Q: The target is a DUF2059 domain-containing protein from Moraxella, or possibly one domain of it: MKIKSLLLLSTLFCASAFAAPSNQSLEELAKIMPYESTFYQAVVAPLEMERMAIAQGMAQDNTLTDDQRKKALKAFDDYAEGLIKSLDTKATKDGLKKSYLNAAKSFSQAEVDAMIAFYGSKDGQSALKKQDAVFESYMKSAGESNKKTVEAYENKHLKKMQDDVKKILNK

The starting minibinder is: FRLMDRFDKLSPEGQEEVLRLFRRAAELLEPFAPLKGKYLDDITDPEERVAYLVYQQMQRFSYAQLLAVVDRLLREQ

The predicted pose of the binder on its target:
């Protein structure tokens, strides 16, 4: 009886320690976390990379007039603006909130409480706004400091990796 | 539109430098072309799953690198 009671207590303790955060606390977290802007940036970045691909293709084609180049970029820019605008709806924003609340259930209640306390503060909001710039500055400095090492490794090994990937994906 | 708005403000020489970097990044990604438009959940082969995760990180790194170079070139002109 004591052994069975101890196992039951241990089971209840373990289940209690992993309980999901309350819905009310997740709603509060969603008010302060930049989940909307994070999604819009994730849509914008591929669009900007595609524009670079168009610009690169045009730079390599000497048969194009300046008028053709301007019109091609404008056609893409109008498309990209329209796509972002098509996502600026209540339905999209409601869906993003629901997606974030669902994903944030992976946090513990203690983690959510700590995030609300810090990120909900003035300094927490300032830190969130700075995250992208700090990451980009770090990546720039780290890239410059390690450029020679990376290039030396690429010169020796890049071709084999590219051939191996083609073989795996094309069979 | 942080990258393309800033790119358009560069001198022709600055734009050419950014496109040279983009060309190198595109060459690194070329072997991954069959993965374009797929999701990890649709890939069952373990080697292909690893290739997909590498592809994702290379795309994120390439965007950040281009943005950093464009910002540097704008400050210098």
């Amino acid at each position: 009886m004591k052994i069975k009671s101890l196992l039951l207590l241990s089971t209840l303790f373990c289940a209690s320690a992993f309980a999901a955060p309350s819905n009310q606390s997740l709603e509060e977290l969603a008010k302060i976390m930049p989940y909307e802007s994070t999604f819009y940036q994730a849509v914008v970045a591929p669009l900007e990379m595609e524009r670079m691909a168009i610009a690169q293709g045009m730079a390599q084609d000497n048969t194009l007039t300046d008028d053709q180049r301007k019109k091609a970029l404008k056609a893409f820019d109008d498309y990209a603006e329209g796509l972002i605008k098509s996502l600026d709806t209540k339905a999209t924003k409601d869906g993003l909130k629901k997606s974030y609340l669902n994903a944030a259930k992976s946090f513990s209640q203690a983690e959510v409480d700590a995030m609300i306390a810090f990120y909900g503060s003035k300094d927490g909001q300032s830190a969130l706004k700075k995250q992208d710039a700090v990451f980009e500055s770090y990546m720039k400095s780290a890239g410059e400091s390690n450029k020679k090492t990376v290039e030396a490794y690429e010169n020796k090994h890049l071709k084999k990796m590219q051939d191996d990937v083609k073989k795996i994906l094309n069979k | 539109f942080r990258l393309m708005d800033r790119f358009d403000k560069l001198s022709p020489e600055g734009q050419e430098e950014v496109l040279r970097l983009f060309r190198r990044a595109a060459e690194l990604l070329e072997p991954f072309a069959p993965l374009k438009g797929k999701y990890l959940d649709d890939i069952t082969d373990p080697e292909e799953r690893v290739a997909y995760l590498v592809y994702q990180q290379m795309q994120r790194f390439s965007y950040a690198q281009l943005l950093a170079v464009v910002d540097r070139l704008l400050r210098e002109q």

A: The structures and binding effects discussed here are computed, not measured, and may be mistaken.

Q: What does the binder substitution Glu48→Val do?

A: It is predicted to leave binding about the same, so the parent stays. Both side chains rest against target Leu169, which suggests that this contact does not need the charge.

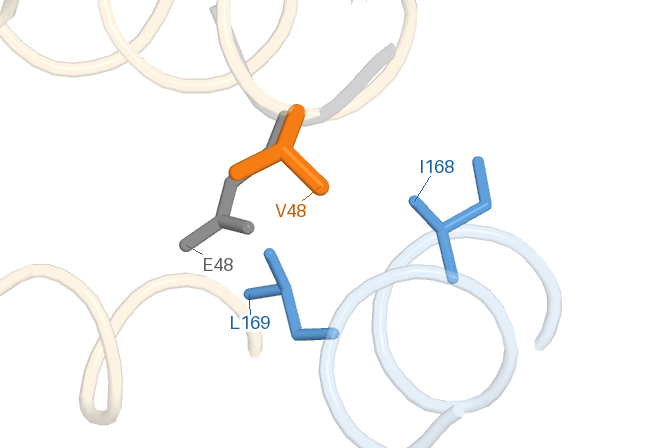
Glu48→Val near target Ile168 and Leu169, with the old side chain gray, the new one orange and target residues blue. Each close-up shows one of several predicted models, with close polar atoms joined by dashes; the text goes by what most predictions agree on, which may be fewer bonds.

Q: What about Phe61→Ile?

A: Predicted binding is essentially unchanged, and the substitution is not kept. Isoleucine in the third helix meets target Met139 as phenylalanine does, so the aromatic ring seems dispensable.

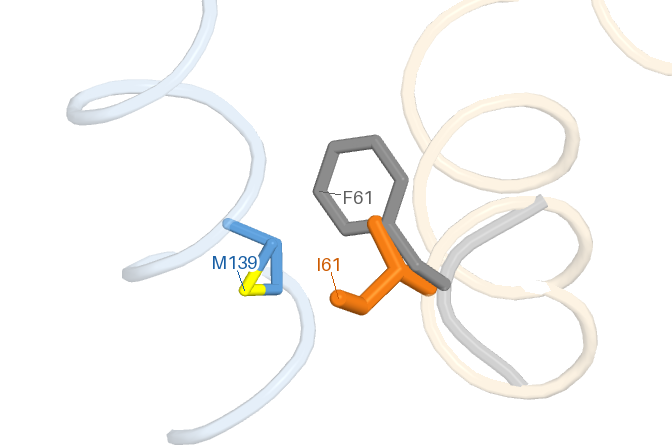
Phe61→Ile beside target Met139.

Q: And Ala51→Leu?

A: This is predicted to boost binding, and the variant becomes the parent. Alanine, in the third helix, makes no lasting contact, whereas leucine reaches target Val165, Ile168 and Leu169. The longer side chain probably helps by burying more of this hydrophobic patch.

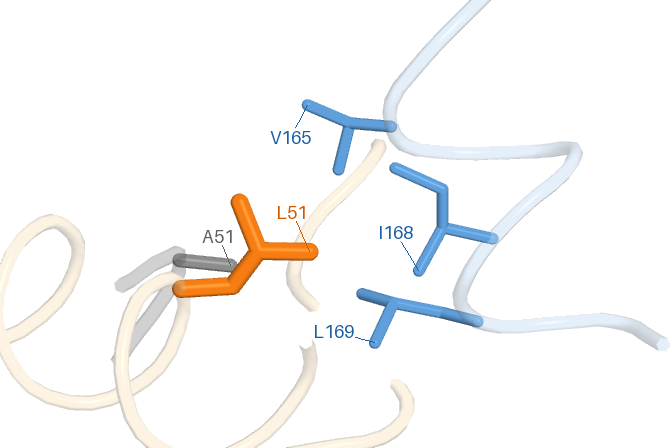
Ala51→Leu with target Val165, Ile168 and Leu169.

Q: How does Asp8→Lys/Pro34→Met fare?

A: The pair is predicted to diminish binding sharply and is dropped. In the parent, Asp8 forms a salt bridge with target Arg51, and Pro34 lies against target Leu169. Lysine could repel that arginine, and replacing proline could reshape the second helix, but the variant cannot be placed reliably on the target, so neither explanation is established.

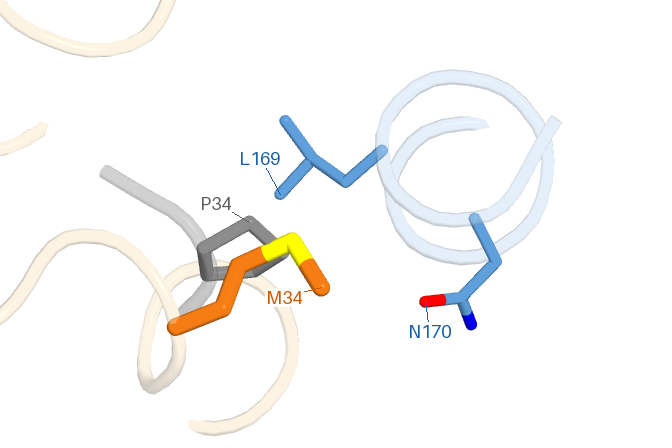
Pro34→Met near target Leu169 and Asn170.

Q: What happens with Leu21→Glu/Phe22→Tyr?

A: Together they are predicted to boost binding, and both are carried forward. In the second helix, tyrosine keeps phenylalanine's contacts with target Met49, Met52, Ala53 and Gln56, while position 21 stays off the interface. Binder Asp71 is no longer close to the like charge of target Glu136, but the contacts do not clearly explain the gain.

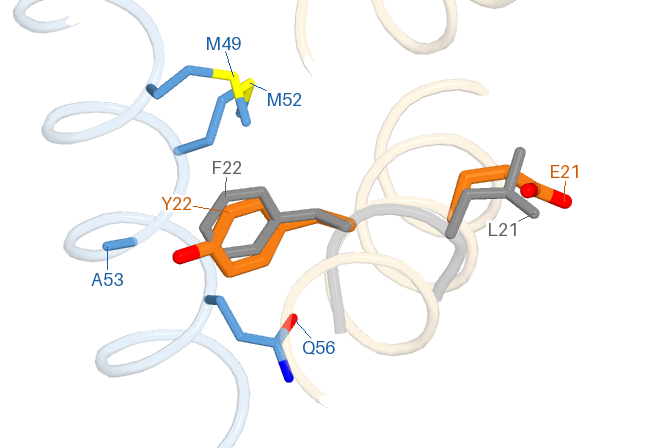
Leu21→Glu/Phe22→Tyr with target Met49, Met52, Ala53 and Gln56.

Q: What comes of Pro31→Asp/Leu35→Met/Lys36→Glu/Leu51→Val?

A: This set is predicted to diminish binding greatly, so the parent stands. Asp31 gains a salt bridge to target Lys166, but binder Glu30 loses its own, and proline's contacts with target Gln162 and Val165 disappear. Val51 reaches only target Val165. Met35 still meets target Leu169, and position 36 remains out of contact. Poorer coverage of the hydrophobic patch is a plausible cause.

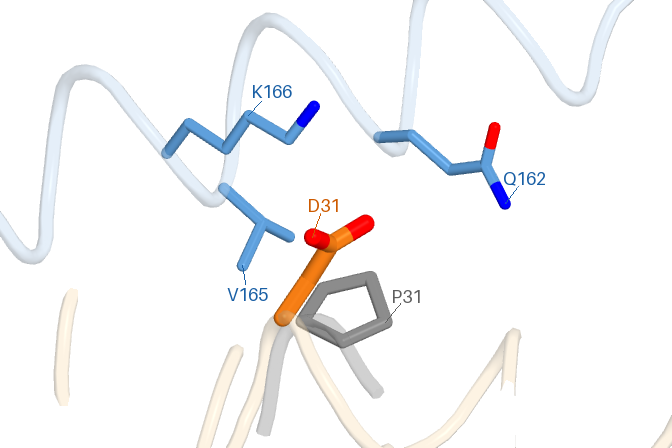
Pro31→Asp with target Gln162, Val165 and Lys166.

Q: What is the effect of Leu19→Phe?

A: Little change in binding is predicted, and leucine stays. The ring, on the second helix, keeps the contacts with target Ala55 and Gln56 and extends to Met52 and Ala59. Touching more of the target does not necessarily improve a design.

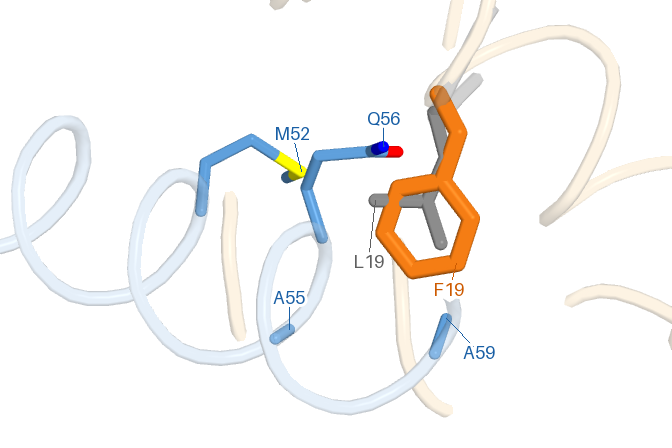
Leu19→Phe with target Met52, Ala55, Gln56 and Ala59.

Q: And Asp8→Glu/Leu19→Ile?

A: These are predicted to diminish binding and are set aside. Glu8 keeps the negative charge but loses the salt bridge to target Arg51. Ile19, which branches closer to the backbone than leucine, leaves target Ala55 and only grazes Gln56. Either loss could matter, and a new hydrogen bond from binder Tyr22 to the target Ala53 backbone apparently does not compensate.

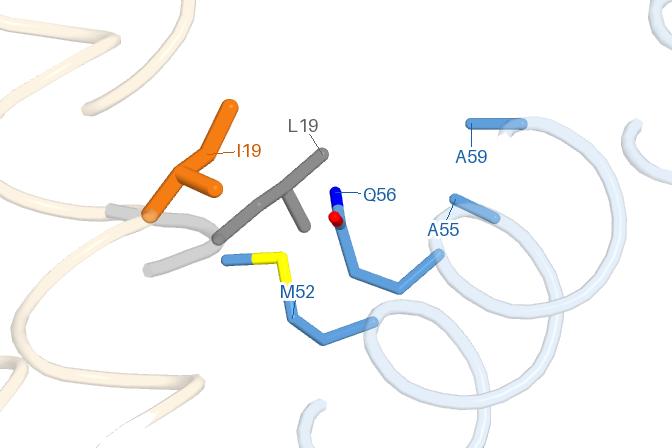
Leu19→Ile with target Met52, Ala55, Gln56 and Ala59.

Q: How about Leu28→Ile/Ala64→Tyr?

A: The variant is predicted to boost binding and takes over as the parent. Ile28 stays against target Leu158 and adds a backbone hydrogen bond with target Gln162. In the third helix, where alanine makes no lasting contact, Tyr64 spreads over target Phe135, Glu136 and Met139, a partly hydrophobic surface that plausibly suits a ring. Binder Arg6 also gains a salt bridge to target Glu136, and binder Arg60 meets target Phase135's aromatic side chain. Neither substitution can be credited alone.

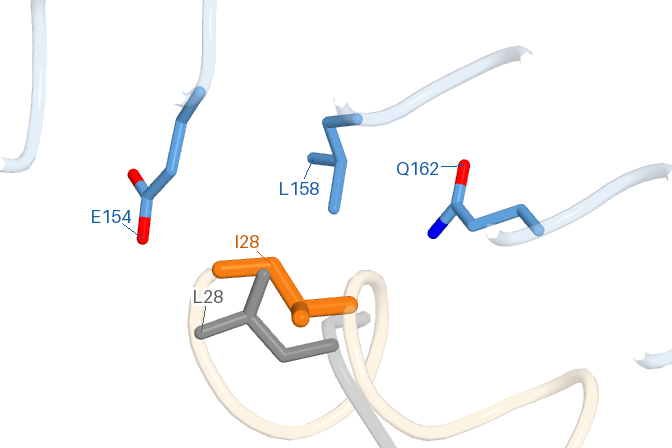
Leu28→Ile with target Glu154, Leu158 and Gln162.

Q: What does Leu3→Phe/Leu35→Lys/Glu48→Gln/Arg60→Lys do?

A: It is predicted to diminish binding severely and is discarded. In the parent, Leu3 sits against target Glu48 and Met52, binder Leu35 and Glu48 meet target Leu169, and Arg60 meets target Phe135. A ring at position 3 might crowd its site, and a charge at 35 might suit the hydrophobic patch poorly. Without a dependable model of the complex, these remain guesses.

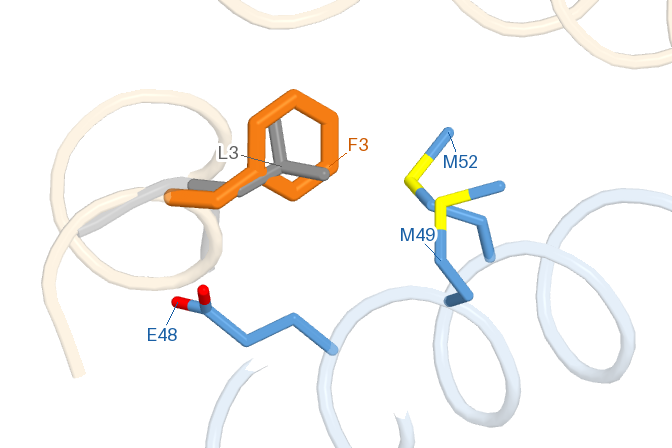
Leu3→Phe near target Glu48, Met49 and Met52.

Q: What about Leu19→Trp/Glu30→Tyr/Ala68→Tyr/Asp71→Tyr?

A: The combination is predicted to diminish binding steeply, and the parent is retained. The binder shifts, with Trp19 leaving target Ala55 and Gln56 for Ala59, Arg69 and Leu73. Tyr30 lies against target Lys166, and Tyr68 and Tyr71 against target Lys140, but Asp71's salt bridge to Lys140 is gone. Binder residues 2 and 3 also lose their backbone hydrogen bonds to target Glu48. The added bulk may push the binder out of position.

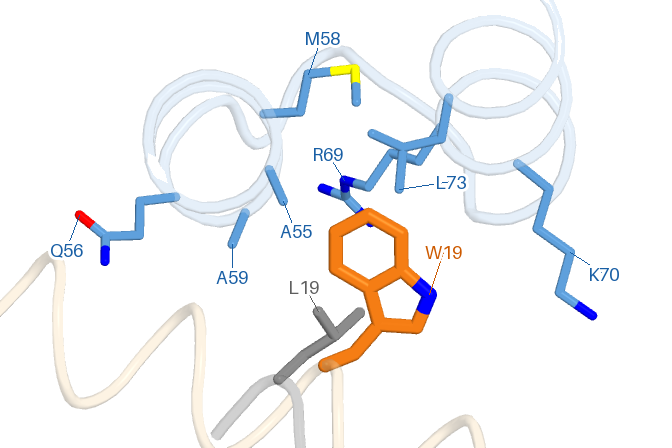
Leu19→Trp with target Ala55, Gln56, Ala59, Arg69 and Leu73.

Q: And Phe7→Pro?

A: Proline here is predicted to diminish binding, so phenylalanine stays. The contact with target Met52 vanishes, as do the salt bridges from binder Arg6 to target Glu136 and binder Asp8 to target Arg51. Proline lacks a backbone hydrogen-bond donor and may distort the first helix, which would explain why its neighbors suffer too.

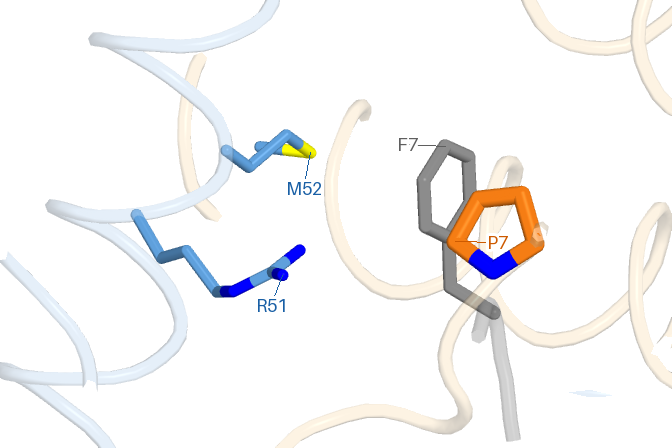
Phe7→Pro near target Arg51 and Met52.

Q: How does Leu35→Ile/Asp45→Asn turn out?

A: It is predicted to diminish binding and is not adopted. Ile35 still touches target Leu169, but neutral Asn45, in a loop, loses aspartate's salt bridge to target Lys171. That is the visible loss, although isoleucine's different shape could also contribute.

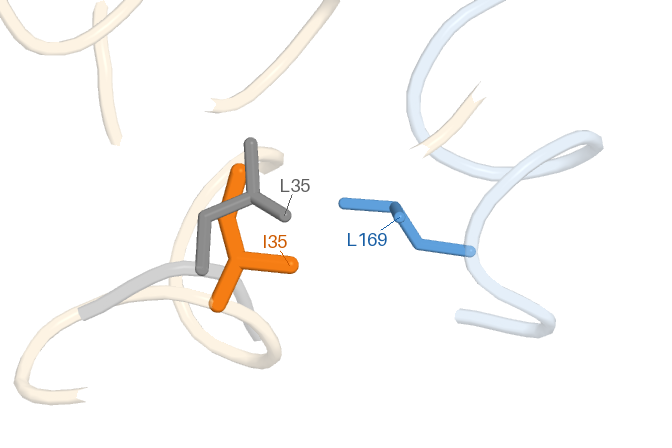
Leu35→Ile beside target Leu169.

Q: What follows from Phe1→His/Arg6→Tyr/Leu51→Ile/Asp71→Trp?

A: These substitutions are predicted to diminish binding, and none is kept. The more polar His1 gives up phenylalanine's contacts with target Val44, Glu48 and Ala80, and Ile51 no longer reaches target Leu169. Tyr6 and Trp71 forfeit salt bridges to target Glu136 and Lys140, respectively. Any of these losses could be responsible.

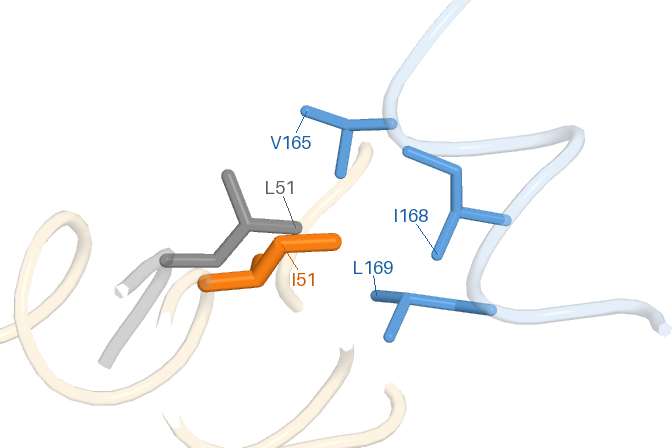
Leu51→Ile with target Val165, Ile168 and Leu169.

Q: What about Phe1→Met/Arg2→Lys/Glu48→Val/Arg60→Gln?

A: This variant is predicted to boost binding and becomes the parent. Met1 keeps target Val44 and Glu48 but not Ala80. Lys2 preserves the backbone hydrogen bond to target Glu48 and the salt bridge to target Glu136. Val48, neutral when tried alone, still meets target Leu169, while Gln60 only brushes target Phe135. Binder Leu67 gains contact with target Lys140, and binder Asp8 no longer sits near the like charge of target Asp77. These shifts may help, but no single cause stands out.

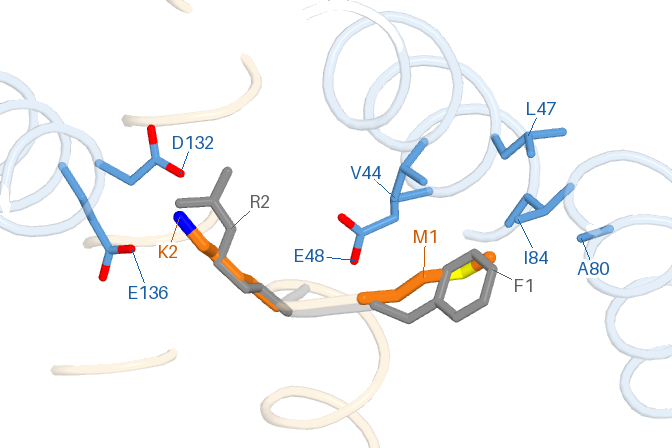
Phe1→Met/Arg2→Lys with target Val44, Glu48, Ala80 and Glu136.

Q: And Tyr22→Leu/Arg23→Ile/Leu51→Ala/Ala68→Leu?

A: They are predicted to diminish binding drastically and are rejected. No trustworthy arrangement of the complex emerges. In the parent, Tyr22 covers target Met49, Met52, Ala53 and Gln56, Arg23 also meets Gln56, and Ala68 lies by target Lys140 and Glu144. Reverting position 51 undoes an earlier gain and probably contributes, though the other substitutions may too.

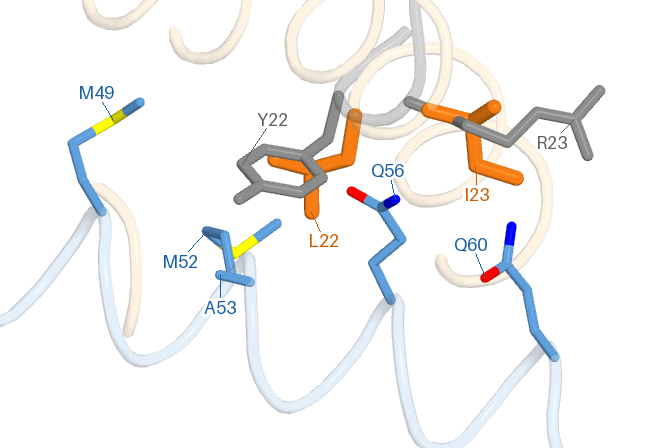
Tyr22→Leu/Arg23→Ile near target Met49, Met52, Ala53, Gln56 and Gln60.

Q: Which design is best overall?

A: The one that adds Phe1→Met/Arg2→Lys/Glu48→Val/Arg60→Gln to the earlier Ala51→Leu, Leu21→Glu/Phe22→Tyr and Leu28→Ile/Ala64→Tyr. It has a confidently modelled interface and is predicted to bind far better than the start: MKLMDRFDKLSPEGQEEVLREYRRAAEILEPFAPLKGKYLDDITDPEVRVLYLVYQQMQQFSYYQLLAVVDRLLREQ

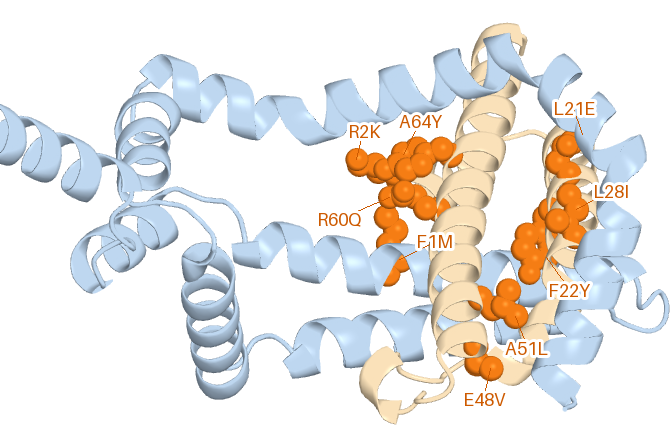
The final complex, with the target pale blue, the binder pale orange and side chains that differ from the start as orange spheres.

Q: What does this target want from a binder?

A: The predictions favor hydrophobic cover over target Val165, Ile168 and Leu169, most clearly from leucine at binder position 51, alongside Pro31, Pro34 and Leu35. On the target helix bearing Met49 and Met52, they favor rings at binder positions 7 and 22, leucine or phenylalanine at 19, and a binder N-terminus whose backbone hydrogen-bonds to target Glu48. Binder Tyr64 against target Phe135 and Met139 also looks useful, though it is never tried alone.

The favored designs keep complementary charges: binder Lys2 and Arg6 with target Glu136, binder Asp8 with target Arg51, binder Asp45 with target Lys171, and binder Asp71 with target Lys140. The predictions argue against proline at binder position 7 and, less certainly because the substitutions come in groups, against shorter or beta-branched residues at 51, new charges on the hydrophobic patch, giving up those salt bridges and adding several bulky rings at once.